An arginine projects from a helix of the target, a DUF3263 domain-containing protein, offering an antibody both a long stem to pack against and a charged tip for hydrogen bonds. Around it lies a largely helical site, rich in further arginines and acidic residues.

The target sequence is: MSSASRDQLSEQERAILRLEEQRFRYSGAKDRAIRDRTGLTPTAYYQVLNALLDRQASMAYRPLLVQRLRAMRGTRRRAVRPSPSLQPSPSQEN

The starting antibody Fv is: VH: QITLKESGPTLVKPTQTLTLTCTFSGFSLSTAGIAVSWIRQPPGKALEWLASIRRSGHADYNPSLKSRLTVTKDTSKNQVVLTMTNMDPVDTATYYCARRHIFQLDYWGQGTLVTVSS VL: DIQMTQSPSSLSTSVGDRVTITCRASQDISLLLAWYQQKPGKAPKLLIYDADLLQSGVASRFSGSGSGTDFTFTISSLQPEDVATYFCQQTLNDTYTFGQGTKLEIK

The two are predicted to dock like this:
Amino acid sequence: MSSASRDQLSEQERAILRLEEQRFRYSGAKDRAIRDRTGLTPTAYYQVLNALLDRQASMAYRPLLVQRLRAMRGTRRRAVRPSPSLQPSPSQEN
Amino acid sequence: QITLKESGPTLVKPTQTLTLTCTFSGFSLSTAGIAVSWIRQPPGKALEWLASIRRSGHADYNPSLKSRLTVTKDTSKNQVVLTMTNMDPVDTATYYCARRHIFQLDYWGQGTLVTVSS
Amino acid sequence: DIQMTQSPSSLSTSVGDRVTITCRASQDISLLLAWYQQKPGKAPKLLIYDADLLQSGVASRFSGSGSGTDFTFTISSLQPEDVATYFCQQTLNDTYTFGQGTKLEIK
Repeated sequence: MSSASRDQLSEQERAILRLEEQRFRYSGAKDRAIRDRTGLTPTAYYQVLNALLDRQASMAYRPLLVQRLRAMRGTRRRAVRPSPSLQPSPSQEN
Repeated sequence: QITLKESGPTLVKPTQTLTLTCTFSGFSLSTAGIAVSWIRQPPGKALEWLASIRRSGHADYNPSLKSRLTVTKDTSKNQVVLTMTNMDPVDTATYYCARRHIFQLDYWGQGTLVTVSS
Repeated sequence: DIQMTQSPSSLSTSVGDRVTITCRASQDISLLLAWYQQKPGKAPKLLIYDADLLQSGVASRFSGSGSGTDFTFTISSLQPEDVATYFCQQTLNDTYTFGQGTKLEIK
């Protein structure tokens, strides 16, 4: 990386974002992939994902994905102002 | 130092079942983001992905070959085993195992040539 | 299934020349593409992942670019040791597919 001050994603954080680009056919498949590829529980995964969406490094790594996921988060009516870190997780929609 | 090595028969008769073992060192399948994949390459032809297995034991298979393939693992022995049934001369190829780091195949074994003929 | 098409199938050029190889995916794969080098009689070696990220220990004369369906692999100044077959691989999904390869030779 060319800049020492530039925010960089860890291997786990990149895996999270790449995993969001995959499609899953049934409810348990994504949870298994989350555990296998990131080592996180699904709950922790979505907490990290939600925090990732606000980082410049995530936008640099996967701009179209991050734009889409930010838009989806912005349209949810989870009720709180943007400052709370808890975001709704899609449970097993694919 | 990460290494992988394929072992098993080099000559198989048509209709027989091929069993290949990948023995690796320098990493563990218990590590998140790590999987082992099997890839083959017929002489002078393109690479073809066969299967991958993750730390949970979940395996993904090439859809065109899925009915013939089984992959299992033994995490404590650092081994992954590929079984391919009903071998045919068109299955003659060099078979590789490789480490998948998240999505890319960053370390490969040297490969083993398996010839299928009478 | 995601098909990967490389061009050219073979290429002969001189030491010091810039080499360009292309890879096209049958559908949008974002940045999820890897490039491999395979020297005669050897296993493939990963050079580039995520379209443009250089694998550790790989010489800086190798580079990649592109997104979506069209990707390019470049050797900025061909060296004698770069004689090999190069191939791309989509990494979008778990049912990986490879390009057919590009054989690179020196005139």

That arginine is R18. Numbering runs sequentially along each chain, and antibody residues are marked heavy-chain or light-chain. Each step makes one or two swaps in the template, the best design so far. All structures and binding outcomes are computational estimates, and none has been measured.

## Step 1: Alanine in CDR-H1

The predicted affinity of the heavy-chain G33->A variant comes out far behind the template's. The glycine forms backbone-to-backbone hydrogen bonds with target D36 and R37, whereas the variant cannot be placed reliably. So close an approach probably leaves no room for a methyl group.

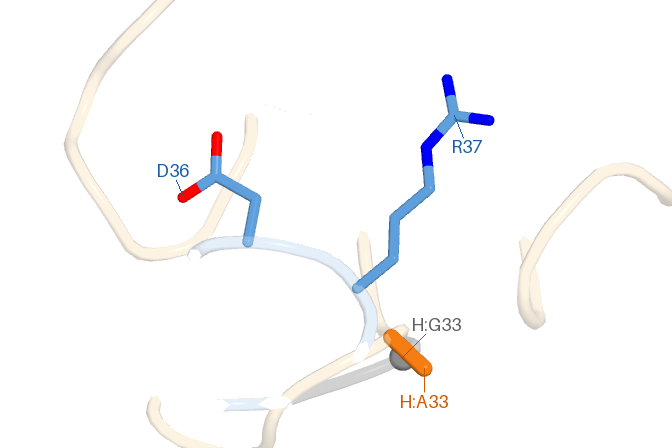
Heavy-chain G33->A beside target D36 and R37, with the old side chain gray, the new one orange and target residues blue. Dashes in these pictures mark polar contacts in a single prediction; only those that persist from model to model count as bonds in the text.

## Step 2: Tryptophan in CDR-L2

After light-chain D50->W, the antibody is expected to hold the target far more loosely. The aspartate forms salt bridges with target R18 and R62 and a hydrogen bond with Y61. Tryptophan removes the charge and adds bulk, either of which might explain why no dependable binding mode emerges.

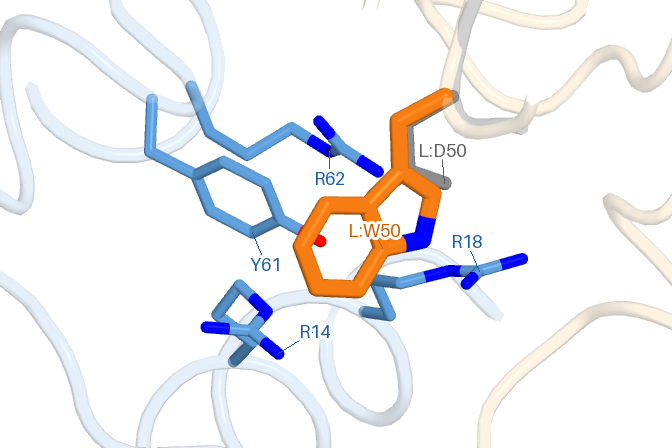
Light-chain D50->W, overlaid on the template's pose, with target R14, R18, Y61 and R62.

## Step 3: Paired aromatics

Light-chain L32->Y + D50->W severely impairs predicted binding. In the template, the CDR-L1 leucine rests against target E21; the variant's placement is uncertain. Since the tryptophan is very damaging alone, the result shows only that tyrosine does not rescue it.

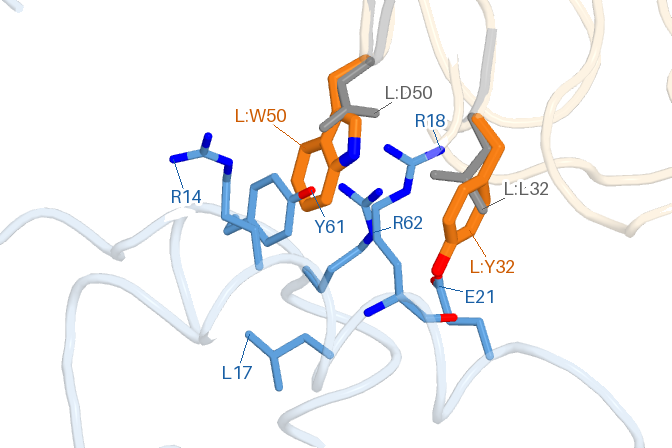
Light-chain L32->Y + D50->W, overlaid on the template's pose, with target R14, L17, R18, E21, Y61 and R62.

## Step 4: Arginine in CDR-L3

The light-chain D94->R mutant looks like a large setback in the prediction. The aspartate pairs with target R37, and reversing its charge leaves no convincing complex. Repulsion between the arginines is a plausible cause, as is the longer side chain.

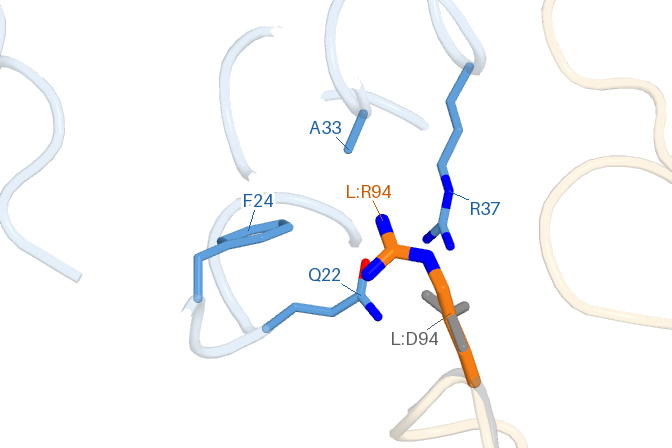
Light-chain D94->R, overlaid on the template's pose, with target Q22, F24, A33 and R37.

## Step 5: Serine in CDR-L2

Under light-chain D50->S, the modelled interface becomes much weaker, again without a well-defined pose. Serine is small, so crowding cannot explain both replacements at this position. Their likely shared fault is the loss of the carboxylate that bridges target R18 and R62. The starting design remains the template.

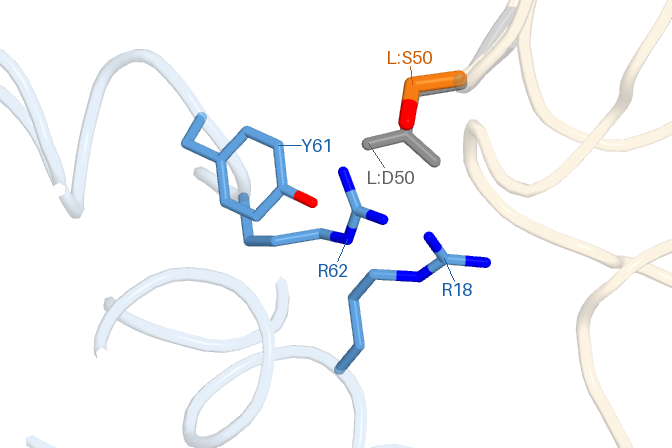
Light-chain D50->S, overlaid on the template's pose, with target R18, Y61 and R62.

## Step 6: Glutamine and aspartate in CDR-H3

The computed affinity of heavy-chain R100->Q + F103->D comes out even with the template's. Glutamine removes a positive charge near target R37 but finds no lasting partner. Where phenylalanine lies against target R18, Q22 and R37, aspartate forms salt bridges to the arginines and a hydrogen bond to Q22. Heavy-chain R54 and light-chain D94, however, lose their salt bridges to target D36 and R37, perhaps cancelling the gain. Neither swap is kept.

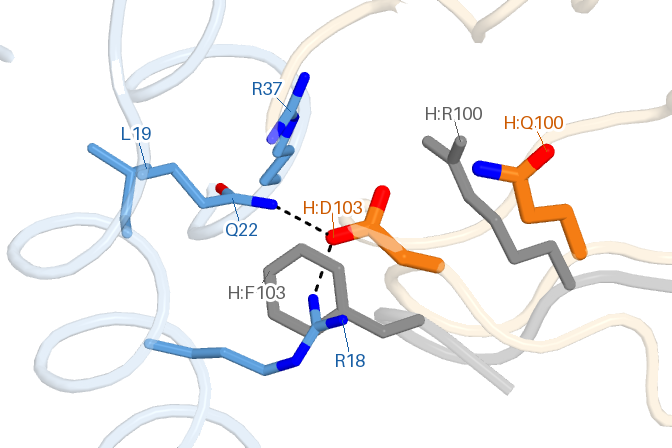
Heavy-chain R100->Q + F103->D with target R18, L19, Q22 and R37.

## Step 7: Both CDR3 loops

After heavy-chain R100->Y + light-chain T91->D, the antibody is predicted to hold the target more tightly. Tyrosine removes the like charge near target R37 and hydrogen-bonds to R18. The threonine only grazes target R18, whereas aspartate forms a salt bridge with it and a backbone hydrogen bond with Q22. Some contacts lapse, including the hydrogen bond from heavy-chain Q104 to target R18. Better charge matching probably outweighs these losses, although neither swap can be credited alone. Both enter the template.

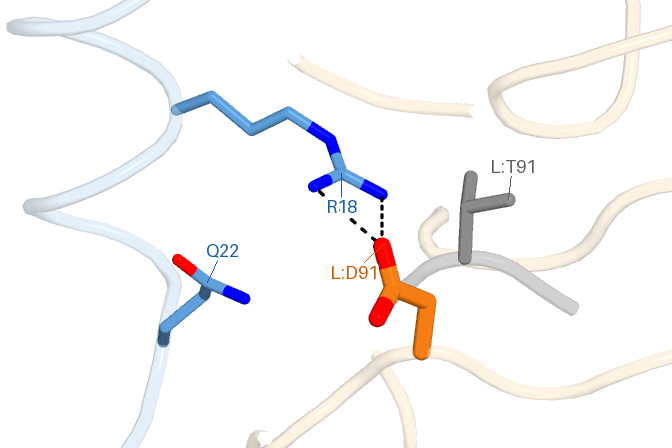
Light-chain T91->D with target R18 and Q22.

## Step 8: Glutamate in CDR-H3

Heavy-chain F103->E leaves predicted binding essentially unchanged. In this template the ring lies against target R14 and R18. Glutamate keeps the R18 packing, forms a salt bridge with R14 and hydrogen-bonds to target Y61. Polar contacts appear to compensate for the ring, and phenylalanine stays.

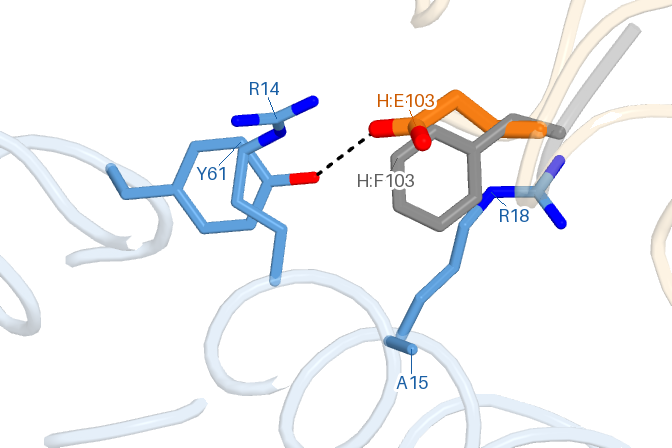
Heavy-chain F103->E with target R14, A15, R18 and Y61.

## Step 9: Asparagine in CDR-L1

The light-chain L32->N mutant looks like an improvement in modelled binding. Leucine, now lying against target R18, E21 and Q22, offers only hydrocarbon to these polar neighbours. Asparagine still packs against R18 and adds hydrogen bonds to target R18, E21 and R62. An amide both donates and accepts hydrogen bonds, which probably suits this patch of mixed charge. Heavy-chain Y100 meanwhile loses its bond to target R18. The swap is carried forward.

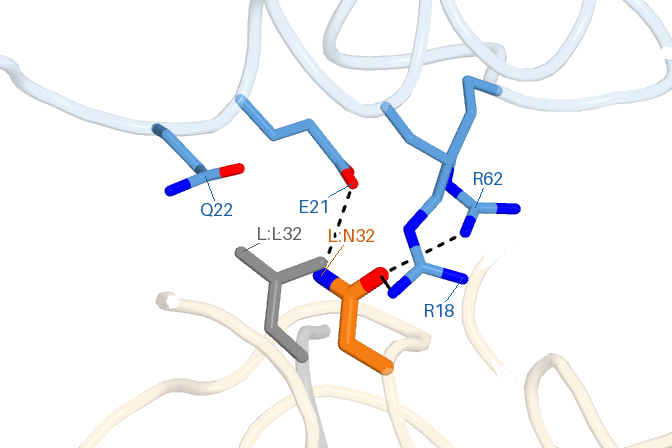
Light-chain L32->N with target R18, E21, Q22 and R62.

## Step 10: Isoleucine in CDR-H3

Under heavy-chain Y100->I, the interface is predicted to become stronger. Direct contacts do not explain this, since the tyrosine now only brushes target R18 and isoleucine scarcely reaches R37. The effect may be indirect: heavy-chain R54 regains its salt bridge with target D36, and heavy-chain S56 gains a backbone hydrogen bond with target R32, although heavy-chain H58 loses its own bond to that arginine. Isoleucine joins the template.

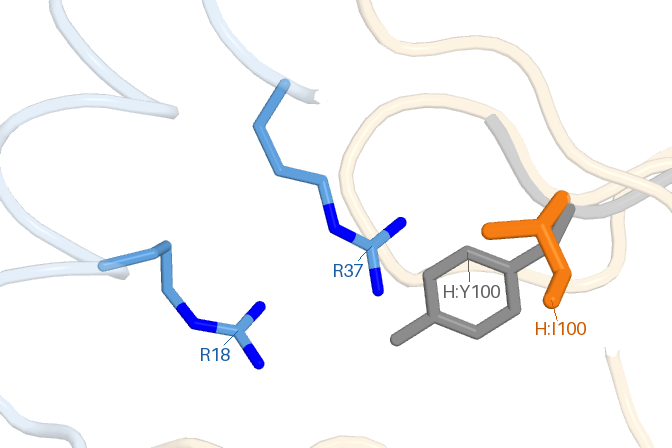
Heavy-chain Y100->I with target R18 and R37.

## Step 11: Both CDR2 loops

The expected affinity of heavy-chain R54->Y + light-chain D52->S is level with the template's. The arginine pairs with target D36 but sits near the like charges of R32 and R37. Tyrosine packs against target D36 and R37, giving up attraction and repulsion together in what may be an even exchange. Neither residue at light-chain position 52 engages the target consistently. The template is unchanged.

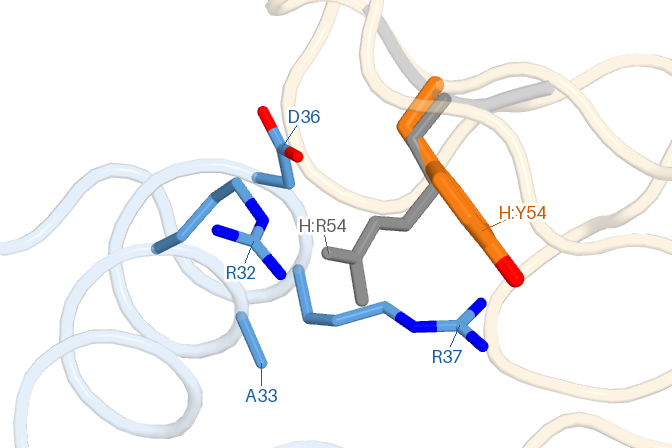
Heavy-chain R54->Y with target R32, A33, D36 and R37.

## Step 12: CDR-H2 and CDR-L3

After heavy-chain H58->Y + light-chain D94->N, the modelled antibody holds on about as tightly as the template. Tyrosine preserves the histidine's packing against target R32 and also reaches target E93. Asparagine keeps the hydrogen bond to target Q22 and replaces the R37 salt bridge with a hydrogen bond. A neutral polar group thus seems adequate there, at least in this pairing. Neither swap is retained.

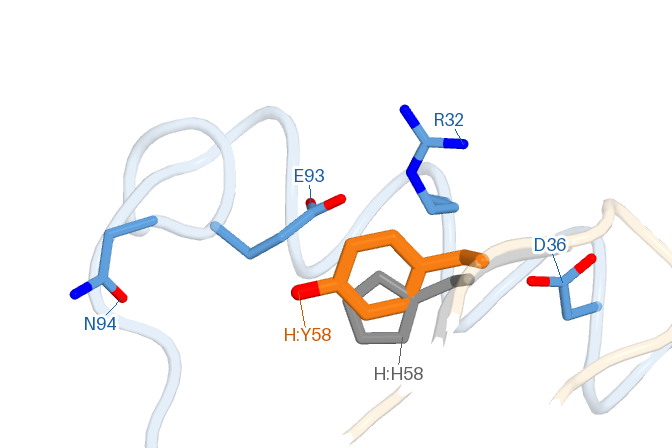
Heavy-chain H58->Y with target R32, D36, E93 and N94.

## Step 13: Asparagine in CDR-H3

Heavy-chain H101->N does not appreciably move computed binding. Histidine both packs against target E11 and hydrogen-bonds to it. Asparagine keeps only the bond, suggesting that the ring is dispensable. The template keeps its histidine.

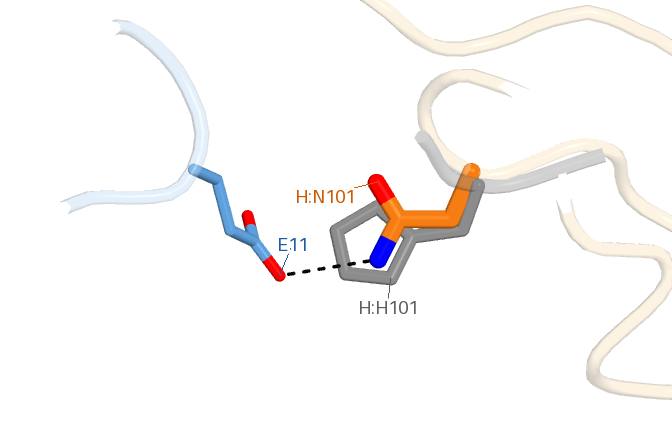
Heavy-chain H101->N with target E11.

## Step 14: Neighbours in CDR-H3

The heavy-chain H101->N + I102->V mutant looks like a draw in the prediction. Asparagine again bonds to target E11. Valine maintains the isoleucine's packing against target E11 and A15, adding contact with R14 and a backbone hydrogen bond with R37. These additions bring no evident advantage, and the pair is set aside.

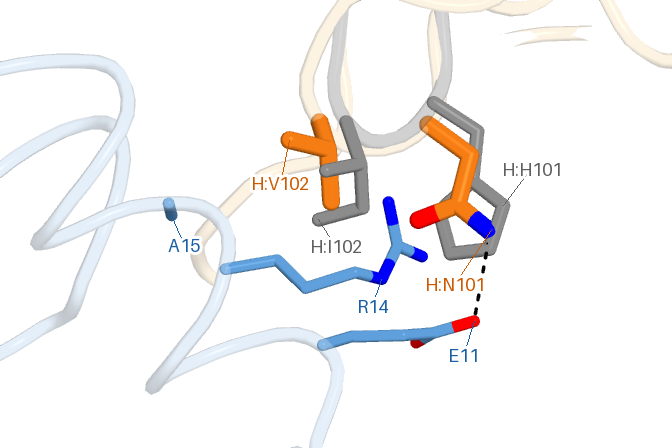
Heavy-chain H101->N + I102->V with target E11, R14 and A15.

## Step 15: Glutamate revisited

Under heavy-chain F103->E, now made in the updated template, the predicted interface becomes neither stronger nor weaker. The ring here contacts target R18, Q22 and R37; glutamate packs against both arginines and forms a salt bridge with R37. As in step 6, heavy-chain R54 loses its salt bridge to target D36, possibly offsetting the new one. The swap is not adopted.

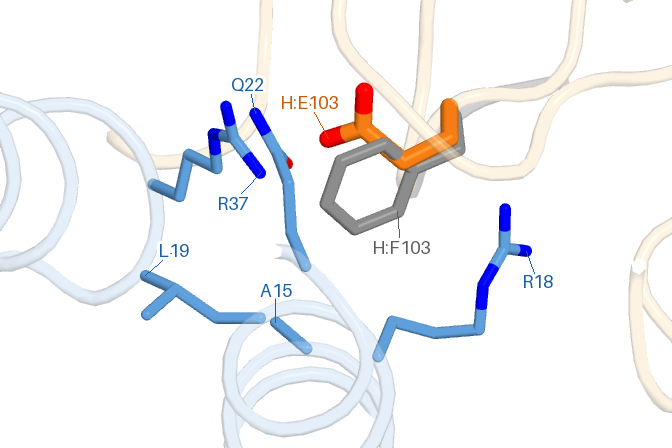
Heavy-chain F103->E with target A15, R18, L19, Q22 and R37.

## What the target asks of a binder

The best design is the template from step 10, which carries heavy-chain R100->I + light-chain L32->N + light-chain T91->D. Its complex is modelled with confidence, and its predicted binding is far better than the starting design's.

Its sequence is: VH: QITLKESGPTLVKPTQTLTLTCTFSGFSLSTAGIAVSWIRQPPGKALEWLASIRRSGHADYNPSLKSRLTVTKDTSKNQVVLTMTNMDPVDTATYYCARIHIFQLDYWGQGTLVTVSS VL: DIQMTQSPSSLSTSVGDRVTITCRASQDISLNLAWYQQKPGKAPKLLIYDADLLQSGVASRFSGSGSGTDFTFTISSLQPEDVATYFCQQDLNDTYTFGQGTKLEIK

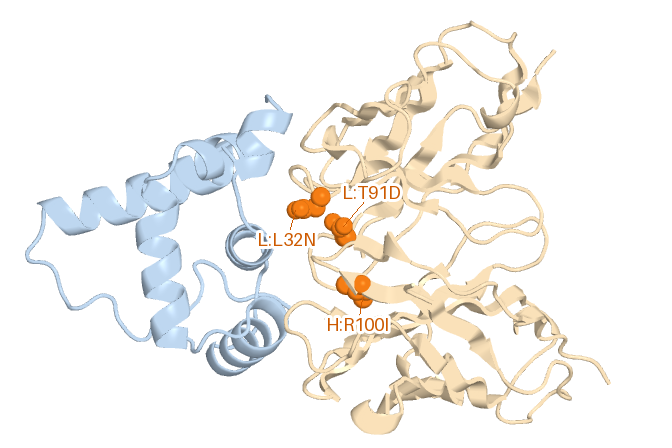
The whole final complex, with the target pale blue, the antibody pale orange and side chains that differ from the start as orange spheres.

The predictions favor an acidic, polar surround for target R18: aspartate at light-chain 50, which also engages target R62, and asparagine at light-chain 32. Aspartate at light-chain 91 completes the group, though it is tested only within a pair. Beside target D36 and R37, they favor glycine at heavy-chain 33 and aspartate, or perhaps asparagine, at light-chain 94. At heavy-chain 100, isoleucine is preferred to tyrosine despite making little contact.

Other positions appear more permissive. Heavy-chain 101 accepts histidine or asparagine as a partner for target E11, heavy-chain 102 isoleucine or valine, and heavy-chain 103 phenylalanine or an acid, while heavy-chain 54 and 58 tolerate tyrosine in the pairs tested. The predictions argue most strongly against adding a side chain at heavy-chain 33, removing the carboxylate at light-chain 50, or setting an arginine at light-chain 94 opposite target R37.